The target was a bacterial PIN domain-containing protein with the sequence: MKLLLDTHILIWLIAGSEKLNKTARYAIEDENNSLYFSIASLWEITIKISLGKLELGMSLEQIMTNFILPSGLRILPIHISHLSVLEDLPFHHRDPFDRMLVSQAISESLTLISEDEVFGEYAVKTLW

The starting binder was a nanobody of 124 residues: QVQLQESGGGLVQPGGSLRLSCAASGFRLIITSMSWVRQAPGEGREWVSGIDIPGPRIDYADSVKGRFTIARDNVKNTLYLLMDSLKSDDTAVYYCAKSLRYDPGRDVRGVTSWGQGTQVTVSS

Here is the predicted structure of the unmutated complex.
């Protein structure tokens, strides 16, 4: 499977949180699955860190060097094709980061890993 | 399918050294909770060392701290236990273990996959 992590799943994976359920953990661990997270998620994380609303115990550089790169997680950039999907996306969410994740998942045919049930209202595969 | 295969055990003199290897397949070793667990003759299983994500969370049992080093190789998808200054009390079967969560020093009930084990014997 091609898996896109939502921002909370990425944070929980980095933190080793028990909030990451067994189904998601097994899917992420499986080397046959391709793992992606959006640059939009890093942007959201950086905003939360700069506002003092998130502490991961590591700088962004340390997260990239010590976790992201060694784990084989791929950064999904934002392309015009993603924005074309976003333009016509129904407003089930107000959060621009979540809307970008859905648009990228639809455009790239990715399965979205998220506990958020609202993602099920889009034409996107979800896993939790 | 998850597979774990230990190697590198053997007979060694007190004060000697060994390097244990655990070849892993079917999962991403680097983003998985891994440990070494040993079982001496007539005893229960004893957690020895563990490694997890994020960053290198590494822990050792007090009985091996300063003498043993856990490590992993992303290219080979292999877990290692480097054992120095071996004592007769280190004689055991050593198992590589994959766990659902990182729980250092705890009961081994969280282990989801075991290797077959490799015998380490420290004897003069």
């Amino acid at each position: 499977m091609k898996l896109l992590l939502d921002t909370h799943i990425l944070i929980w994976l980095i933190a080793g949180s028990e909030k990451l359920n067994k189904t998601a953990r097994y899917a992420i661990e499986d080397e046959n699955n391709s793992l992606y997270f959006s640059i939009a998620s890093l942007w959201e994380i950086t905003i939360k860190i700069s506002l003092g609303k998130l502490e991961l115990g590591m700088s962004l550089e340390q997260i990239m060097t010590n976790f992201i790169l060694p784990s084989g997680l791929r950064i999904l950039p934002i392309h015009i094709s993603h924005l074309s999907v976003l333009e016509d996306l129904p407003f089930h969410h107000r959060d621009p980061f979540d809307r970008m994740l859905v648009s990228q998942a639809i455009s790239e045919s990715l399965t979205l890993i998220s506990e958020d049930e609202v993602f099920g209202e889009y034409a996107v595969k979800t896993l939790w | 399918q998850v597979q774990l295969q230990e190697s590198g055990g053997g007979l060694v003199q007190p004060g000697g050294s060994l390097r244990l290897s655990c070849a892993a397949s079917g999962f991403r070793l680097i983003i998985t909770s891994m440990s070494w667990v040993r079982q001496a003759p007539g005893e229960g299983r004893e957690w020895v060392s563990g490694i997890d994500i994020p960053g290198p969370r590494i822990d050792y049992a007090d009985s091996v701290k300063g003498r043993f080093t856990i490590a992993r190789d992303n290219v080979k998808n292999t877990l290692y236990l480097l054992m120095d200054s071996l004592k007769s009390d280190d004689t055991a079967v050593y198992y590589c273990a994959k766990s659902l969560r990182y729980d250092p020093g705890r009961d081994v009930r969280g282990v989801t996959s075991w290797g077959q084990g490799t015998q380490v014997t420290v004897s003069s």

The site comprised the target's helical residues Leu13, Ile14, Ala15, Arg25, Tyr26, Ile28, Glu29, Phe67, Pro70 and Ser71, with neighbouring loop and strand residues from Gly16 to Leu35. Numbering is sequential along each chain rather than by an antibody scheme. All structures and binding outcomes were computed predictions of the interface, untested by experiment. Each mutant was compared with the parent sequence, the best design at that point.

The first mutant combined P54T in CDR2 with T112V in CDR3. Neither original residue had assignable contacts, since the starting nanobody could not be placed reliably on the target. The predicted affinity trailed that of the parent sequence. The mutant's placement was also uncertain, leaving no structural explanation.

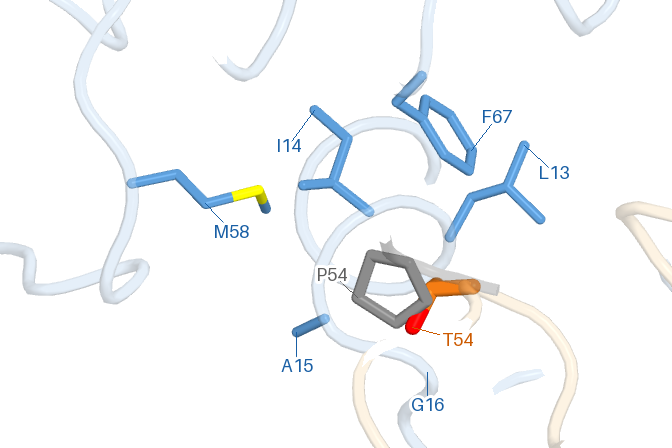
P54T is shown with the old side chain in gray, the new one in orange, and target residues including Leu13, Ile14 and Phe67 in blue. Each close-up shows one of several predicted models, with close polar atoms joined by dashes; the text follows the consensus of the predictions, so the two can differ.

R28N in CDR1 was paired with P54Q, again at positions without defined partners. Following these substitutions, the complex showed impaired predicted binding. Exchanging a charge and a rigid ring for amides produced no credible binding mode.

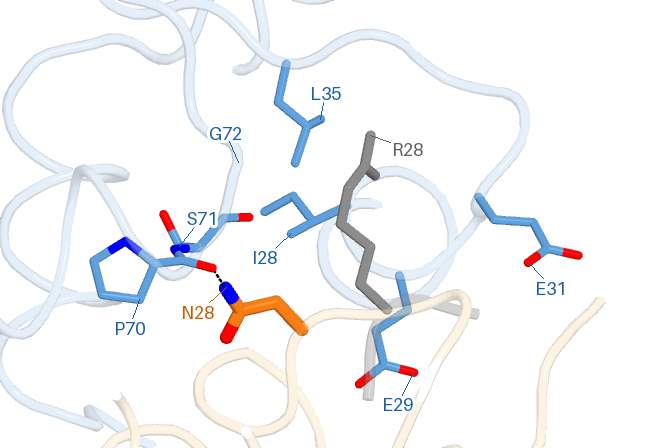
R28N is shown near target Ile28, Glu29, Glu31 and Leu35.

L100I moved the branch point of a CDR3 side chain with no established contacts. When it was introduced, predicted binding held steady. The complex remained undefined, and leucine was retained.

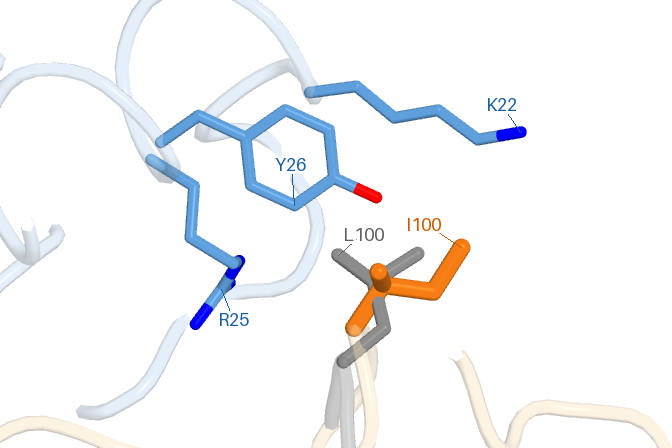
L100I is shown near target Lys22, Arg25 and Tyr26.

P54Q was next made alone, with the proline's partners still unknown. The affinity it conferred was predicted to fall below that of the parent sequence. No dependable contacts emerged to explain why.

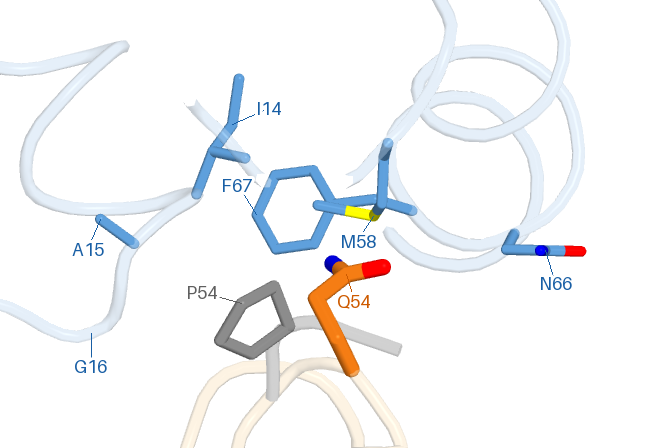
P54Q is shown near target Ile14, Ala15, Gly16 and Phe67.

I30F in CDR1 and D103Q in CDR3 replaced two more residues without assignable contacts. Following these substitutions, predicted binding improved, and both entered the parent sequence. The nanobody now adopted a defined pose, with Phe30 against target Phe67, Pro70 and Ser71, while Gln103 made no persistent contact. An aromatic ring plausibly suited this largely nonpolar patch, although neither substitution was tested alone.

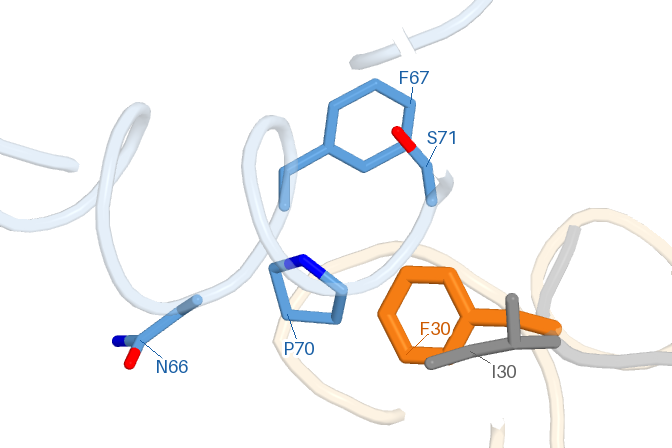
I30F is shown near target Asn66, Phe67, Pro70 and Ser71.

Y102Q replaced a CDR3 tyrosine that had no lasting contact with the target. Its introduction left predicted binding about the same, and it was not kept. Gln102 likewise found no partner. Elsewhere, binder Ile31 met target Phe67, the Leu100 backbone hydrogen-bonded to target Arg25, and Arg101 formed a salt bridge with target Glu18, while Arg28 lost its packing against target Glu29. These rearrangements brought no evident net benefit.

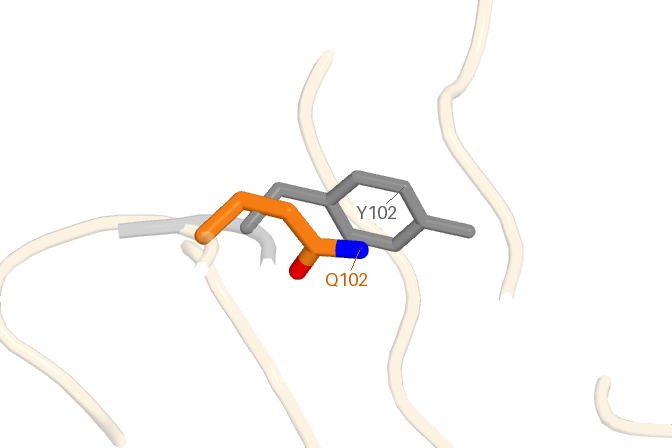
Y102Q is shown with no target residue near enough to be drawn.

R57I and R101G removed a CDR2 arginine without stable contacts and a CDR3 arginine that grazed target Glu18. The modelled affinity of the pair trailed that of the parent sequence. The pose became uncertain, perhaps because positive charge was lost near an acidic residue or because glycine loosened CDR3.

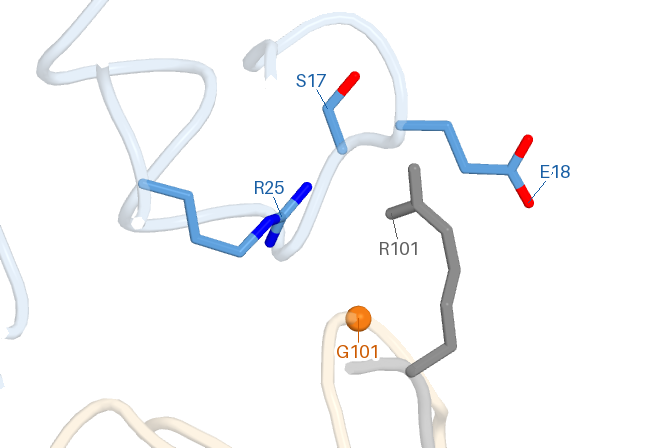
R101G is shown on the earlier design's pose, near target Ser17, Glu18 and Arg25.

G26H and T32R both altered CDR1, where the Gly26 backbone hydrogen-bonded to target Glu31 and Thr32 lightly touched target Glu29. Following these substitutions, predicted binding was severely impaired. No reliable pose remained. Histidine may have disfavored a backbone conformation open to glycine, or arginine may have crowded the interface.

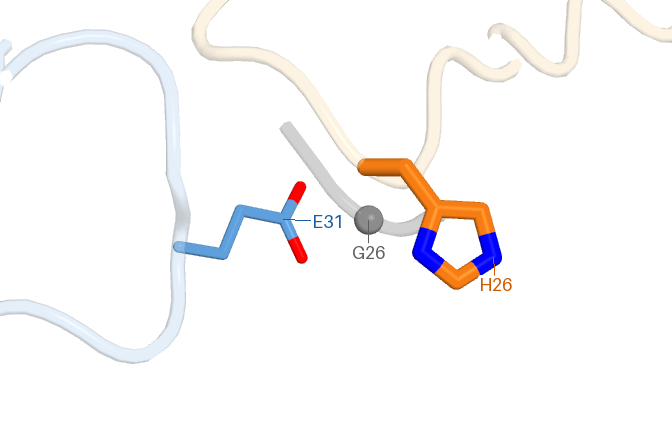
G26H is shown beside target Glu31.

I53S replaced a CDR2 isoleucine that rested against target Phe67. With serine in place, predicted binding was essentially steady, and the parent sequence was retained. Ser53 only brushed target Arg25, but binder Ile31 gained packing and a backbone hydrogen bond with that arginine, and Pro54 settled against target Gly16. These gains may have offset the lost hydrophobic contact.

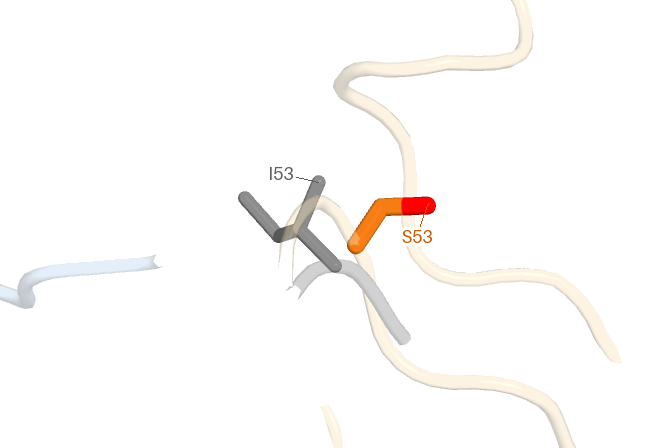
I53S is shown with the old binder laid onto the new pose and no target residue within drawing range.

P54Q and Y102Q were then combined. Pro54 had made glancing contact with target Ile14 and Ala15, and Tyr102 had no regular partner. The predicted affinity far exceeded that of the parent sequence, and both substitutions were carried forward. In a shifted pose, Gln54 lay against target Gly16, Ser17, Glu18 and Arg25, hydrogen-bonding to that arginine and to the backbone of target Ser17 and Leu20. Binder Phe30 reached target Ile28, and Ile31 gained packing and a backbone hydrogen bond with target Arg25.

Gln102 still had no steady contact and had been neutral alone, so the gain probably came mainly from Gln54, whose amide can both donate and accept hydrogen bonds. Since P54Q had been unfavorable in the starting nanobody, its value apparently depended on the other substitutions, perhaps on Phe30 holding the binder in place.

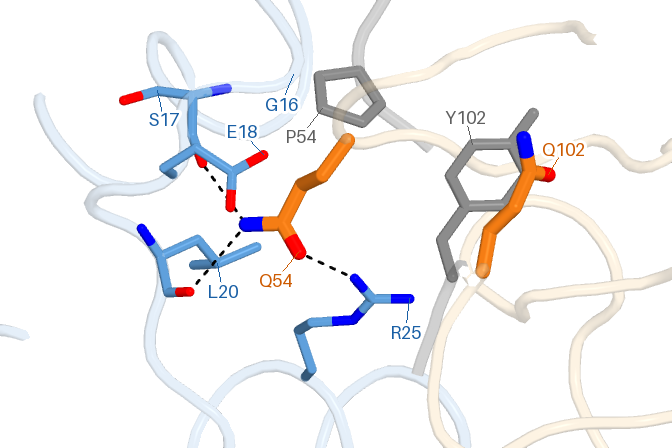
P54Q and Y102Q are shown with the old binder laid onto the new pose, alongside target Gly16, Ser17, Glu18, Leu20 and Arg25.

K98H replaced the CDR3 lysine that formed a salt bridge with target Glu29. Following this substitution, the complex showed greatly impaired predicted binding. The nanobody could no longer be placed with confidence. Histidine, shorter and mostly uncharged at neutral pH, presumably could not sustain the ion pair.

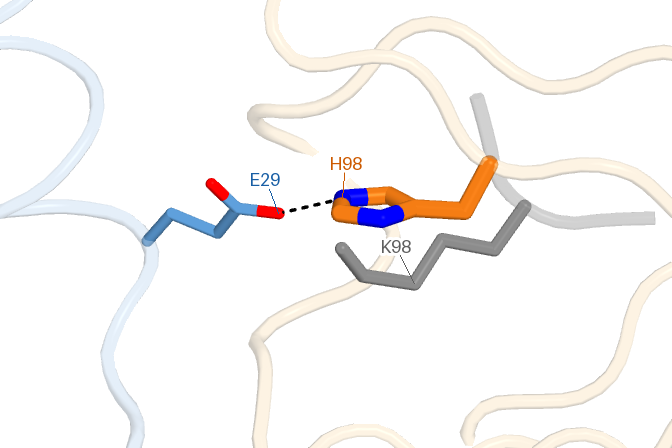
K98H is shown beside target Glu29.

F30Y and I31V changed adjacent CDR1 residues. Phe30 had contacted target Ile28, Phe67 and Ser71, while Ile31 lay against target Leu13, Arg25, Ile28 and Glu29. When both were introduced, predicted binding became much looser. The pose was unresolved. Burying a hydroxyl or shortening a well-enclosed aliphatic side chain could each have been responsible.

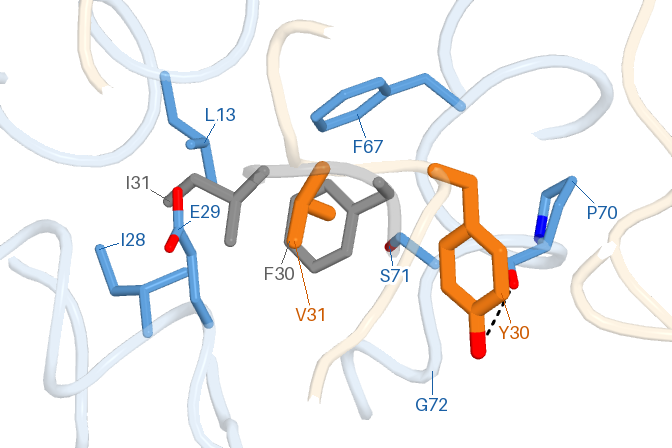
F30Y and I31V are shown near target Leu13, Ile28, Glu29, Phe67 and Ser71.

F30V removed the same ring from its contacts, and T32Y enlarged a residue that skimmed target Arg25 and Glu29. The computed affinity fell far short of that of the parent sequence. No trustworthy pose was obtained. Valine may have been too small for the nonpolar patch, or tyrosine too bulky at position 32.

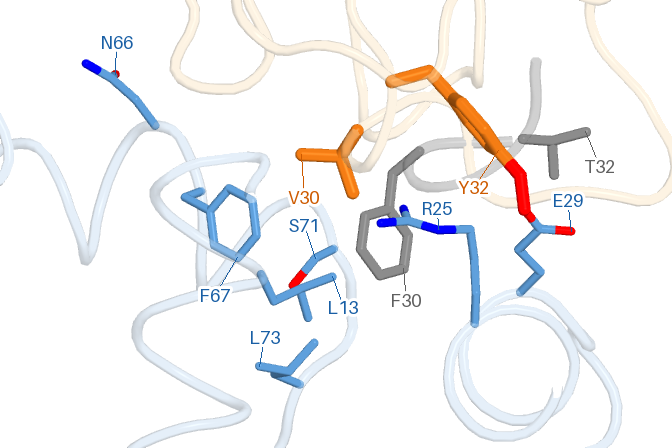
F30V and T32Y are shown near target Leu13, Arg25, Glu29 and Phe67.

Q54L exchanged the glutamine bonded to target Ser17, Leu20 and Arg25 for a nonpolar residue of similar size. Following this substitution, predicted binding deteriorated sharply. The pose shifted, placing Leu54 against target Leu13 and Ile14, and Gln102 against target Gly16 and Ser17. Binder Phe30 lost target Ile28, and Ile31 lost target Arg25. This suggested that the glutamine's hydrogen bonds had held an orientation that hydrophobic contact could not maintain.

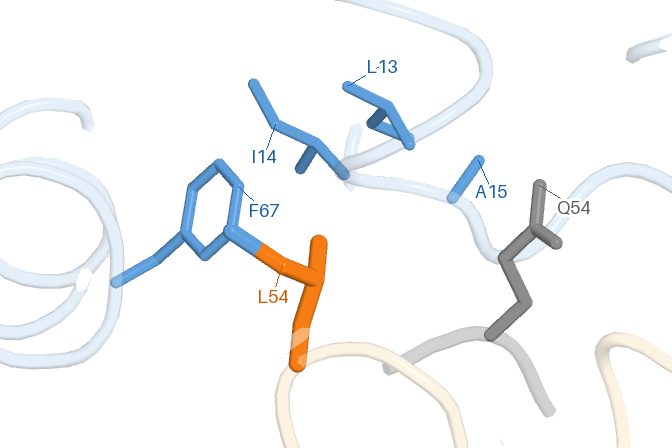
Q54L is shown with the old binder laid onto the new pose, near target Leu13, Ile14, Ala15 and Phe67.

T32A shortened the CDR1 threonine in marginal contact with target Arg25 and Glu29. Its introduction gave tighter predicted binding, and it joined the parent sequence. Ala32 touched the same residues just as lightly, so the contacts did not explain the gain. A preference for a small residue would fit the earlier losses with arginine and tyrosine, though each had accompanied another substitution.

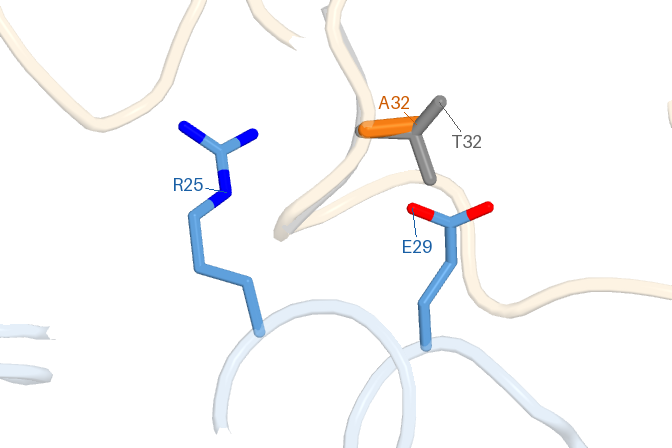
T32A is shown near target Arg25 and Glu29.

I31V was next paired with S33G in CDR1. Ile31 had nestled among target Leu13, Arg25, Ile28 and Glu29, its backbone bonded to the arginine, which Ser33 only grazed. The predicted affinity trailed that of the parent sequence by a wide margin. The binding mode was lost, possibly through reduced packing or added loop flexibility. Both mutants containing Val31 thus fared poorly, but neither isolated it.

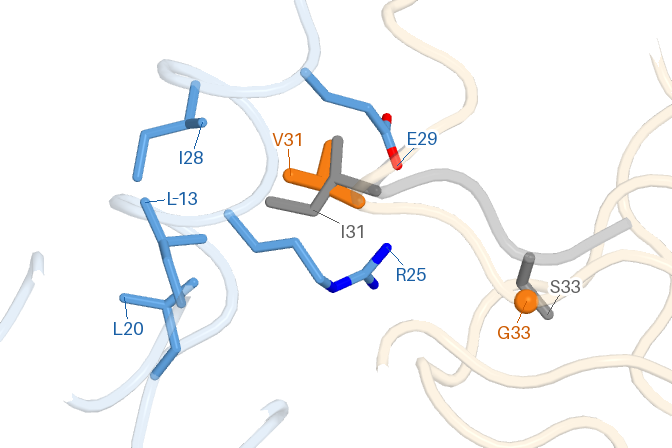
I31V and S33G are shown near target Leu13, Leu20, Arg25, Ile28 and Glu29.

R28Q was combined with F30Y. Binder Arg28 had hydrogen-bonded to the backbone of target Ile28, Glu29, Asp30 and Asn33 and lain along target Glu29, Glu31 and Leu35, while Phe30 contacted target Leu13, Ile28, Phe67 and Ser71. Following these substitutions, predicted binding was strongly impaired. The complex had no well-defined arrangement. Glutamine lacks the reach and charge of arginine, but the tyrosine hydroxyl, also present in an earlier unfavorable mutant, was an equally possible cause.

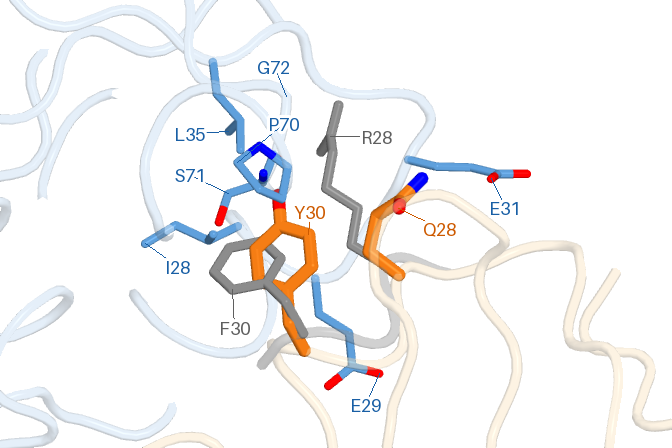
R28Q and F30Y are shown on the earlier design's pose, near target Ile28, Glu29, Glu31, Leu35 and Ser71.

The best design carried I30F, T32A, P54Q, Y102Q and D103Q. It was predicted to bind far better than the starting nanobody, although its interface was modelled with only moderate confidence. Its sequence was: QVQLQESGGGLVQPGGSLRLSCAASGFRLFIASMSWVRQAPGEGREWVSGIDIQGPRIDYADSVKGRFTIARDNVKNTLYLLMDSLKSDDTAVYYCAKSLRQQPGRDVRGVTSWGQGTQVTVSS

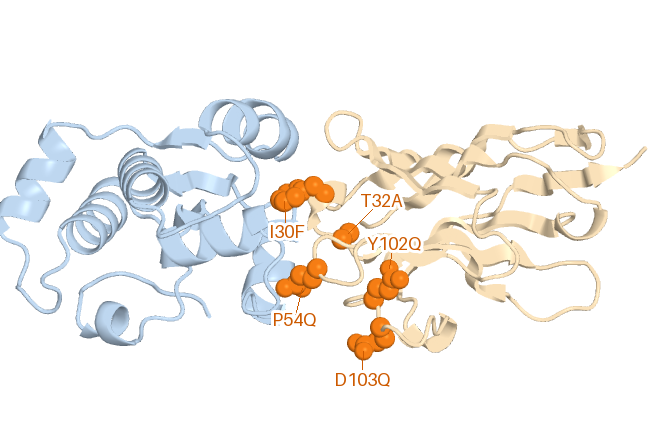
The final complex is shown with the target in pale blue, the binder in pale orange, and side chains that differ from the start as orange spheres.

Overall, the predictions favored a hydrophobic centre bordered by specific polar contacts. At the centre, binder Phe30 and Ile31 covered the patch around target Leu13, Ile28 and Phe67, assisted by Ile53, where serine had been tolerated. Framework Asn74 and Val75 rested on target Pro70. The clearest polar preferences were for glutamine at position 54, bonding to target Arg25 and the backbone of Ser17 and Leu20, and for lysine at 98, pairing with target Glu29. The model also placed binder Arg28 along the backbone around target Asp30, and Asp52 and Arg101 in salt bridges with target Arg25 and Glu18, respectively, though these were not tested individually.

Alanine was preferred at position 32. The predictions disfavored leucine at 54 and histidine at 98 and, on the weaker evidence of paired substitutions, tyrosine or valine at 30, valine at 31, and bulky residues at 32.